# Side-chain replacements in a minibinder against a Bacilli amidase

The binder covered a broad surface on an N-acetylmuramoyl-L-alanine amidase family 2 protein from Bacilli, made up of several helices, an exposed strand edge and adjoining loops. Every structure and binding outcome described here was computed, and none was tested experimentally.

Target sequence (possibly a single domain): MWGGFPHYKYRHGKNKPEGVVVHETGNPNSTIFNEIAYMKKNYRNAFVHTFVDDDHIINIASTKYLCWGVGYPGNARFVQFEQVEMHSKKSFASEVENAAYYTAYILKKYHLKPNDACYDGKGTVWSHKAVAHYLGGSDHTDPAGYYKNRGKKYFHQSYTMKQFYKLVLTNYGNL

Starting binder, 73 residues: MSRRERLRRLLREARRRLIERRRAAGIDADELADLFLETFDGEFTLYPAPIVDLRDFTAEEIAGLDDDGEYFD

A model of the two together, with the target as the first chain:
Amino acid sequence: MWGGFPHYKYRHGKNKPEGVVVHETGNPNSTIFNEIAYMKKNYRNAFVHTFVDDDHIINIASTKYLCWGVGYPGNARFVQFEQVEMHSKKSFASEVENAAYYTAYILKKYHLKPNDACYDGKGTVWSHKAVAHYLGGSDHTDPAGYYKNRGKKYFHQSYTMKQFYKLVLTNYGNL
Amino acid sequence: MSRRERLRRLLREARRRLIERRRAAGIDADELADLFLETFDGEFTLYPAPIVDLRDFTAEEIAGLDDDGEYFD
Repeated sequence: MWGGFPHYKYRHGKNKPEGVVVHETGNPNSTIFNEIAYMKKNYRNAFVHTFVDDDHIINIASTKYLCWGVGYPGNARFVQFEQVEMHSKKSFASEVENAAYYTAYILKKYHLKPNDACYDGKGTVWSHKAVAHYLGGSDHTDPAGYYKNRGKKYFHQSYTMKQFYKLVLTNYGNL
Repeated sequence: MSRRERLRRLLREARRRLIERRRAAGIDADELADLFLETFDGEFTLYPAPIVDLRDFTAEEIAGLDDDGEYFD
């Protein structure tokens, strides 16, 4: 049974977000389809707008309305998406490209400019870790550990939101 | 056809188009990792997946779509 996700406007009564939050699922042995199915069944606990893996960008909730991915007050501000955990060098690379493209797409769609919020708490591109640290509402640290682990495992150097943000800038410029 | 069959066909077609577009751009499976090293600094992008809208599909229709492995070859 699918009755749709709840429809609440962003803060100040807006039908547009102020930025994007990047998550990862934390589930090492799940597929994008099973993650989506679980979230649709359990949306009262949490939900996000979109899921990403190496071959997919799948929207499940309208970005005109807020979602419940980072707690208050961040939920009232952002489009949010989850990255499914990848298990190979090439799938991780493809996923990060898809995630950066989607981030840039949302910024363009809503006439927002890229601005890295992860290190000063100001801007349009946020990790869940940055929202938790600067805005509160949760204690999560994703996607930092996932990115670091896969960057070191596959490319022998840490991947961070700094590298992710550069890729967002490139995609934004190409759109 | 059923809604689940339509969903499977929609997703397979989107993925097939992505694979063909990457292949036509000269990107194969082994080259993706090398191209990611070039994009590690953000100077080059891979061809991204299309955005697919599944807002109207149920959890049951989506669950396990790739459990039997048919979707990954």

Each design was made from the running best, initially this starting binder.

## Helix 1 and the strand-pairing loop

R15H replaced an arginine in binder helix 1 that formed a salt bridge with target Asp55. The binder with R15H was predicted to outbind the starting design and became the running best. The histidine made no steady contact, and binder Ala49 lost its packing on target Ile57, so the contacts did not explain the gain.

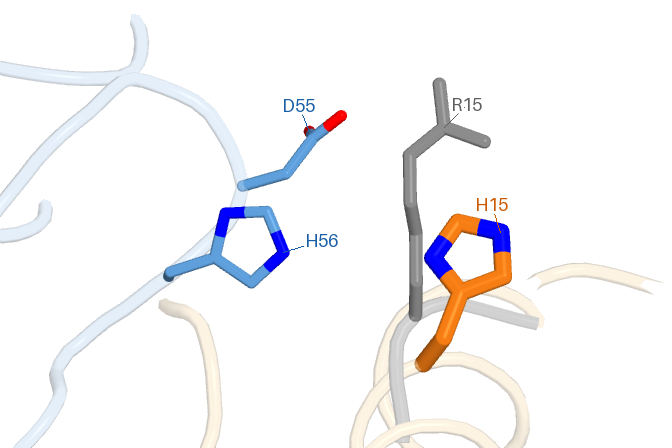
R15H with target Asp55 and His56; close-ups show old side chains in gray, new ones in orange and target residues in blue. Only one of the repeated predictions is pictured each time, with dashes for its possible hydrogen bonds; the text goes by what most predictions agree on, which may be fewer bonds.

D53L changed a binder loop aspartate that grazed target Asn59. Predicted binding was greatly weakened relative to the running best. Leucine packed on Asn59, but binder Arg55 lost both its own packing there and its backbone hydrogen bond to target Lys40. The hydrophobic side chain may have unsettled the loop.

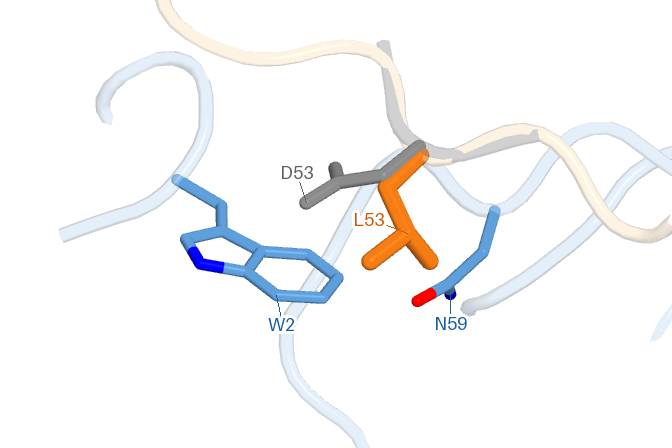
D53L with target Trp2 and Asn59.

R22N shortened a helix 1 arginine in light contact with target Asp54, Asp55 and Ser94. It made predicted binding weaker. Asparagine had no steady partner, probably lacking the reach and positive charge suited to this acidic patch.

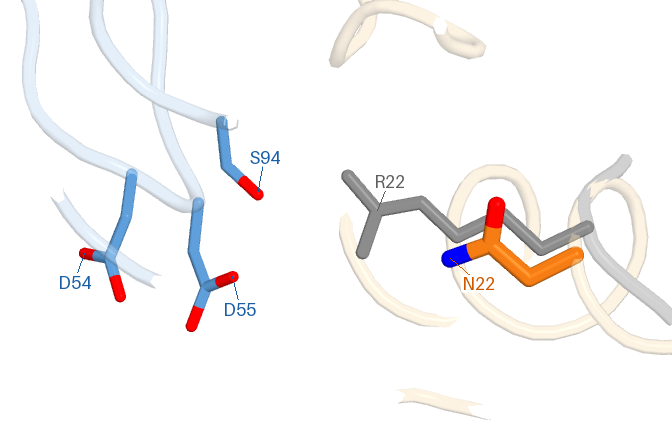
R22N with target Asp54, Asp55 and Ser94.

## Helix 2 and the loops on either side

L32Q replaced a helix 2 leucine that brushed target Lys90 and Ser94. The computed effect on binding was inconsequential, and leucine was retained. Glutamine hydrogen-bonded to Ser94, perhaps only repaying the cost of removing water from its amide.

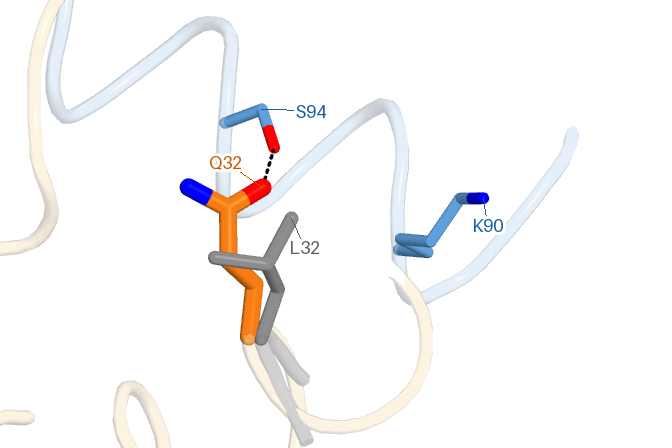
L32Q with target Lys90 and Ser94.

V52L altered a binder residue whose backbone paired with target Ile57 and Asn59. Once it was made, the binder was expected to grip more loosely than the running best. The backbone hydrogen bonds survived, so the loss may have reflected valine's greater preference for an extended conformation.

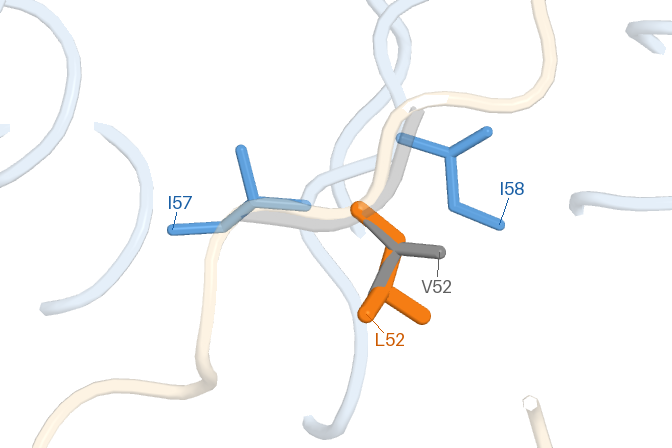
V52L with target Ile57 and Ile58.

A29V enlarged an alanine in the loop before helix 2, at the fringe of target Lys90. In the model, it rendered the binder less sticky toward the target. Valine did pack on Lys90, but its branching may have suited the loop poorly.

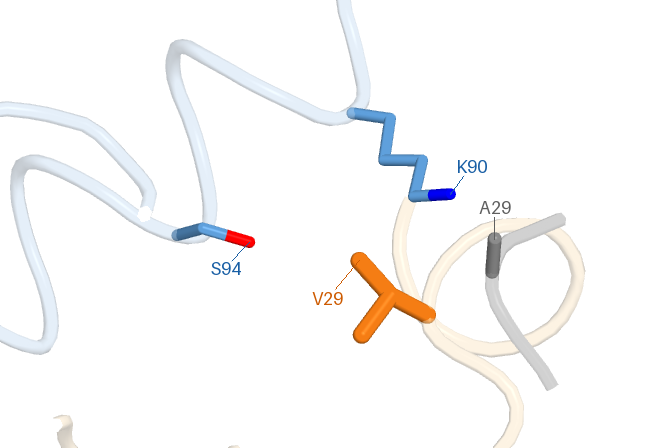
A29V with target Lys90 and Ser94, the old binder overlaid on the new pose.

## The amino terminus, helix 3 and the long loop

S2A changed a serine near the binder's amino terminus that had no steady target contact. The binder with S2A was predicted to underperform the running best. Alanine also made no contact, while binder Tyr71 stopped packing on target His56. Serines can cap helices, so an indirect effect on helix 1 was possible.

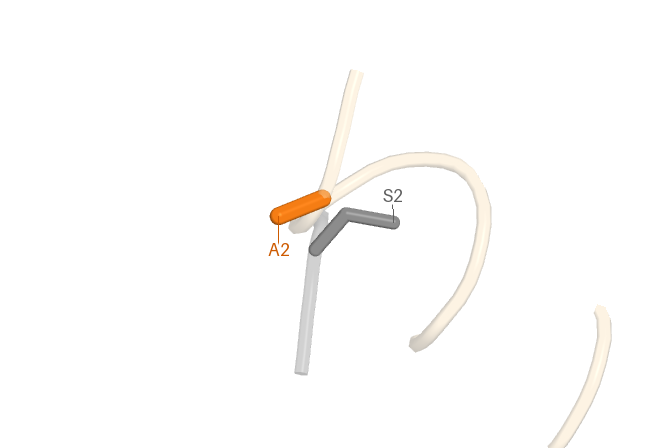
S2A, with the old binder overlaid on the new pose and no target residue near enough to draw.

A59S added a hydroxyl to a helix 3 alanine packed on target Ala37 and Lys41. Predicted binding was essentially unchanged, and alanine stayed. Serine kept that packing and hydrogen-bonded to the Ala37 backbone, suggesting room for a small polar group.

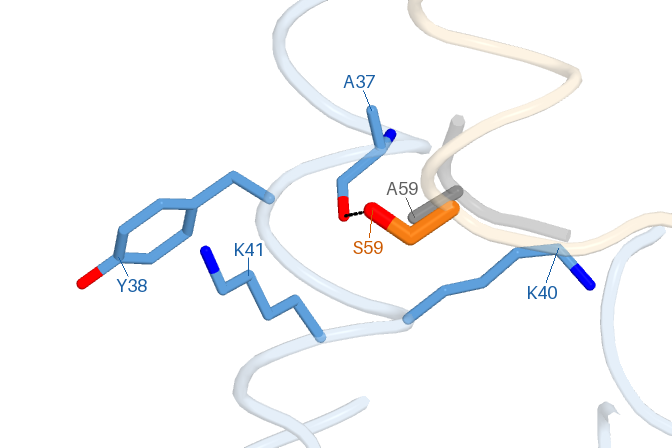
A59S with target Ala37, Tyr38, Lys40 and Lys41.

R55L and T58D were introduced together. Binder Arg55 had packed on target Asn59, Ile60 and Ala61 and made a backbone hydrogen bond to Lys40, while binder Thr58 had rested on target Met1 and Trp2. The pair made predicted binding far weaker. Leucine kept the packing but lost the hydrogen bond, and aspartate packed only on Trp2. Either the lost bond or a charge against the indole could have been costly.

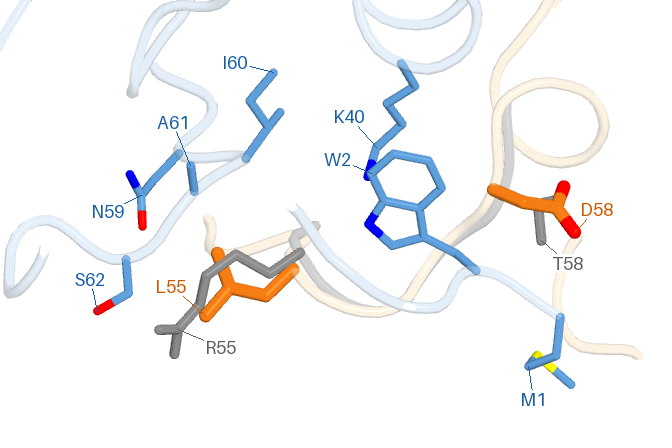
R55L and T58D with target Met1, Trp2, Lys40 and Asn59 to Ser62.

A49L enlarged a binder loop alanine that packed on target His56 and hydrogen-bonded through its backbone to Asn98. The computed verdict was strongly detrimental to binding. Leucine packed on His56, Ile57 and Asn98, but the hydrogen bond disappeared and binder Ile51 left target Tyr101. The added bulk probably displaced the loop.

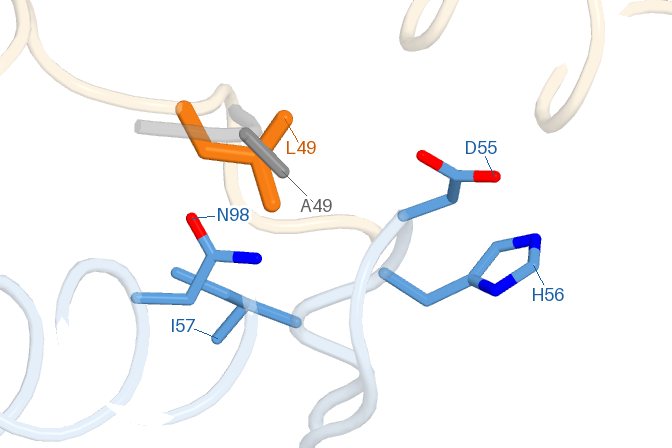
A49L with target Asp55, His56, Ile57 and Asn98.

## Helices 1 and 2

L18N replaced a helix 1 leucine that lightly touched target Asp55. With it in place, the binder was expected to hold the target more loosely. Asparagine made no steady contact, and its low helix propensity may have added to the loss.

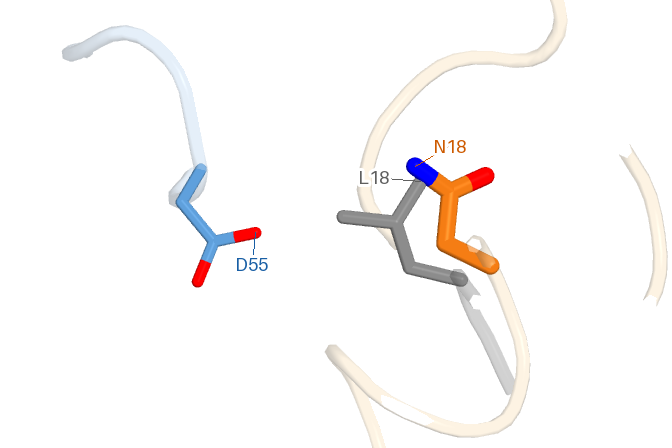
L18N with target Asp55.

A33G removed a helix 2 methyl group that packed on target Lys89 and Lys90. It rendered the modelled binder stickier toward the target and was carried forward. Glycine only skimmed the surface, but binder Arg22 gained a hydrogen bond to target Ser94 and binder Asp34 a salt bridge with Lys89. The helix may have settled into a better position, although the same bridge had also appeared in designs that fared worse.

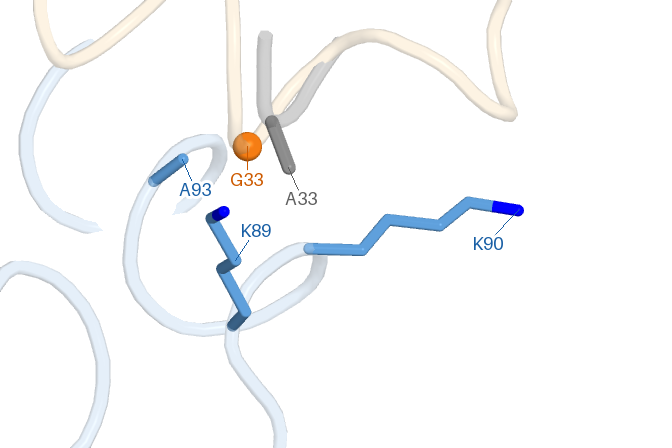
A33G with target Lys89, Lys90 and Ala93.

E31N and T39S changed the loops flanking helix 2, where binder Glu31 had no steady partner and Thr39 packed on target Leu167. This binder was predicted to outbind the running best and took its place. Neither new residue made steady contact. However, binder Leu32 now packed on target Ser94, binder Phe40 reached target Ser158, and binder Asp41 hydrogen-bonded to target Gln163. These gains may have outweighed a lost salt bridge between binder Asp30 and target Lys90, but neither replacement could be credited alone.

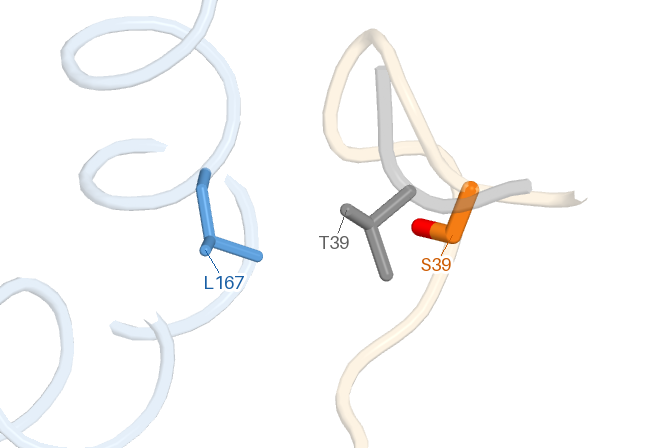
T39S with target Leu167.

## The long loop and the helical contacts

E43L and D56G removed two acidic side chains from the binder's long loop, which had grazed target Thr170 and Met1, respectively. Predicted binding was sharply weakened. Both new residues remained marginal, while binder Phe40 lost target Ser158 and Gln163, and binder Asp41 lost its hydrogen bond to Gln163. A change in loop shape was plausible, with either replacement potentially responsible.

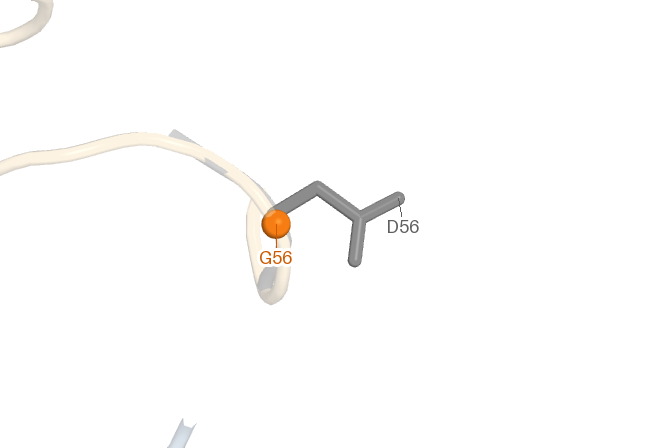
D56G, with no target residue near enough to draw.

R55E reversed the charge of the binder arginine lying along target Asn59 to Ala61, and L65A trimmed a helix 3 leucine packed on target Phe33. Together they made predicted binding no different and were not kept. Alanine still touched Phe33, and glutamate preserved the backbone hydrogen bond to target Lys40 while adding one to Trp2. That backbone link may have mattered more than positive charge.

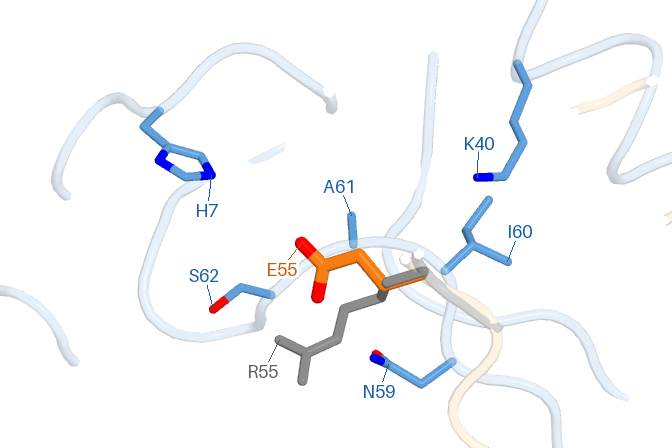
R55E with target His7, Lys40 and Asn59 to Ser62.

F36N replaced a helix 2 phenylalanine nestled among target Ala93, Val96, Phe155 and Tyr159, while A59M lengthened the binder alanine facing target Ala37 and Lys41. The computed effect on binding was highly detrimental. Methionine kept both partners, whereas asparagine had no steady contact. Vacating the hydrophobic patch was the likelier cause, although it was not tested separately.

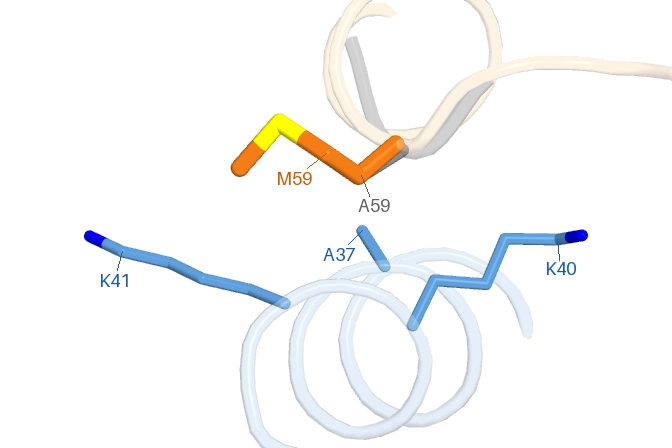
A59M with target Ala37, Lys40 and Lys41.

R22H replaced the helix 1 arginine, by then hydrogen-bonded to target Ser94. Once it was made, the binder was expected to grip far more loosely than the running best. Histidine found no steady partner, and binder Phe40 and Asp41 lost contacts with target Ser158 and Gln163, respectively. The shorter, mostly neutral ring apparently could not substitute for arginine.

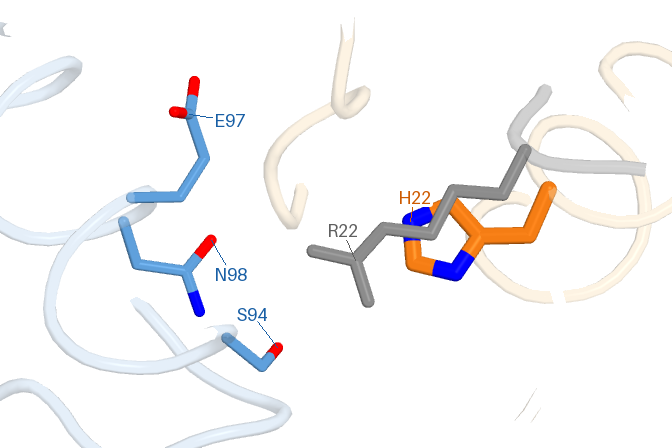
R22H with target Ser94, Glu97 and Asn98.

R22E put a negative charge in place of the same Ser94-bonded arginine. In the model, it rendered the binder much less sticky. Glutamate made no steady contact, the same Phe40 and Asp41 contacts vanished, and binder Leu32 left target Ser94. Like asparagine and histidine, it probably lacked the necessary reach and positive charge.

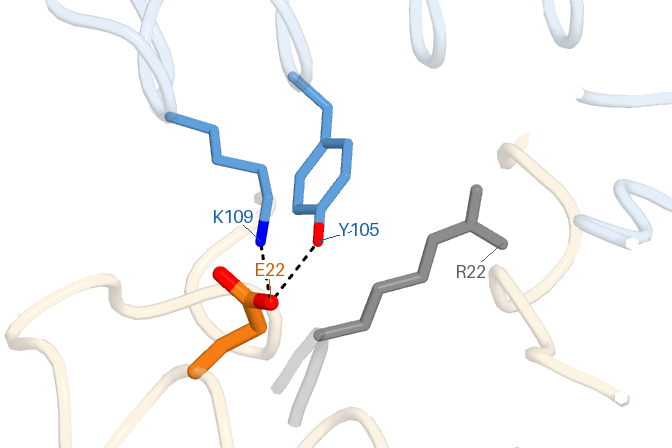
R22E with target Tyr105 and Lys109, the old binder overlaid on the new pose.

## What the target surface wants

The best design overall carried R15H, E31N, A33G and T39S. It was predicted to bind far better than the starting binder, with a confidently modelled interface.

Final binder: MSRRERLRRLLREAHRRLIERRRAAGIDADNLGDLFLESFDGEFTLYPAPIVDLRDFTAEEIAGLDDDGEYFD

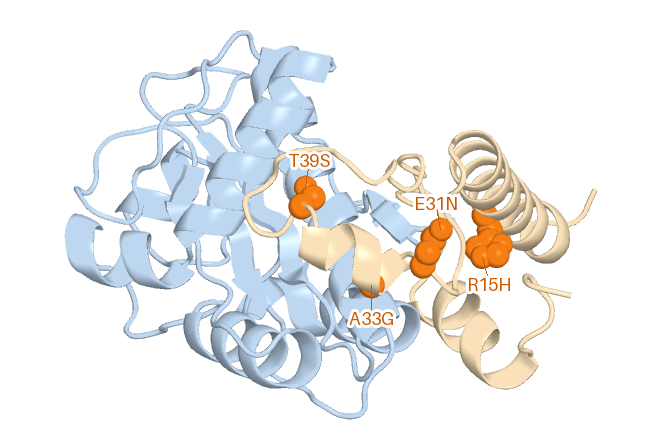
The final complex, with the target pale blue, the binder pale orange and side chains that differ from the start as orange spheres.

The predictions favored an extended binder loop paired with target Ile57 and Asn59, with a small residue at binder position 49, valine at 52, aspartate at 53 and the backbone bond from 55 to target Lys40 intact. They also favored arginine at binder 22 near target Ser94, leucine at 18, histidine over arginine at 15, glycine at 33 and alanine at 29. Alanine and serine served equally at binder 59.

Hydrophobic packing appeared to carry much of the rest: binder Phe36 and Phe40 against target Phe155 and Tyr159, binder Ile51 against target Tyr101, Tyr102 and Tyr105, and helix 3 against target Phe33. Most of these positions were not varied individually.

The predictions disfavored leucine at binder 49, 52 or 53, shorter side chains at 22, and the paired changes that emptied the aromatic patch or removed acidic residues from the long loop. An extra contact alone was no reliable sign of better predicted binding.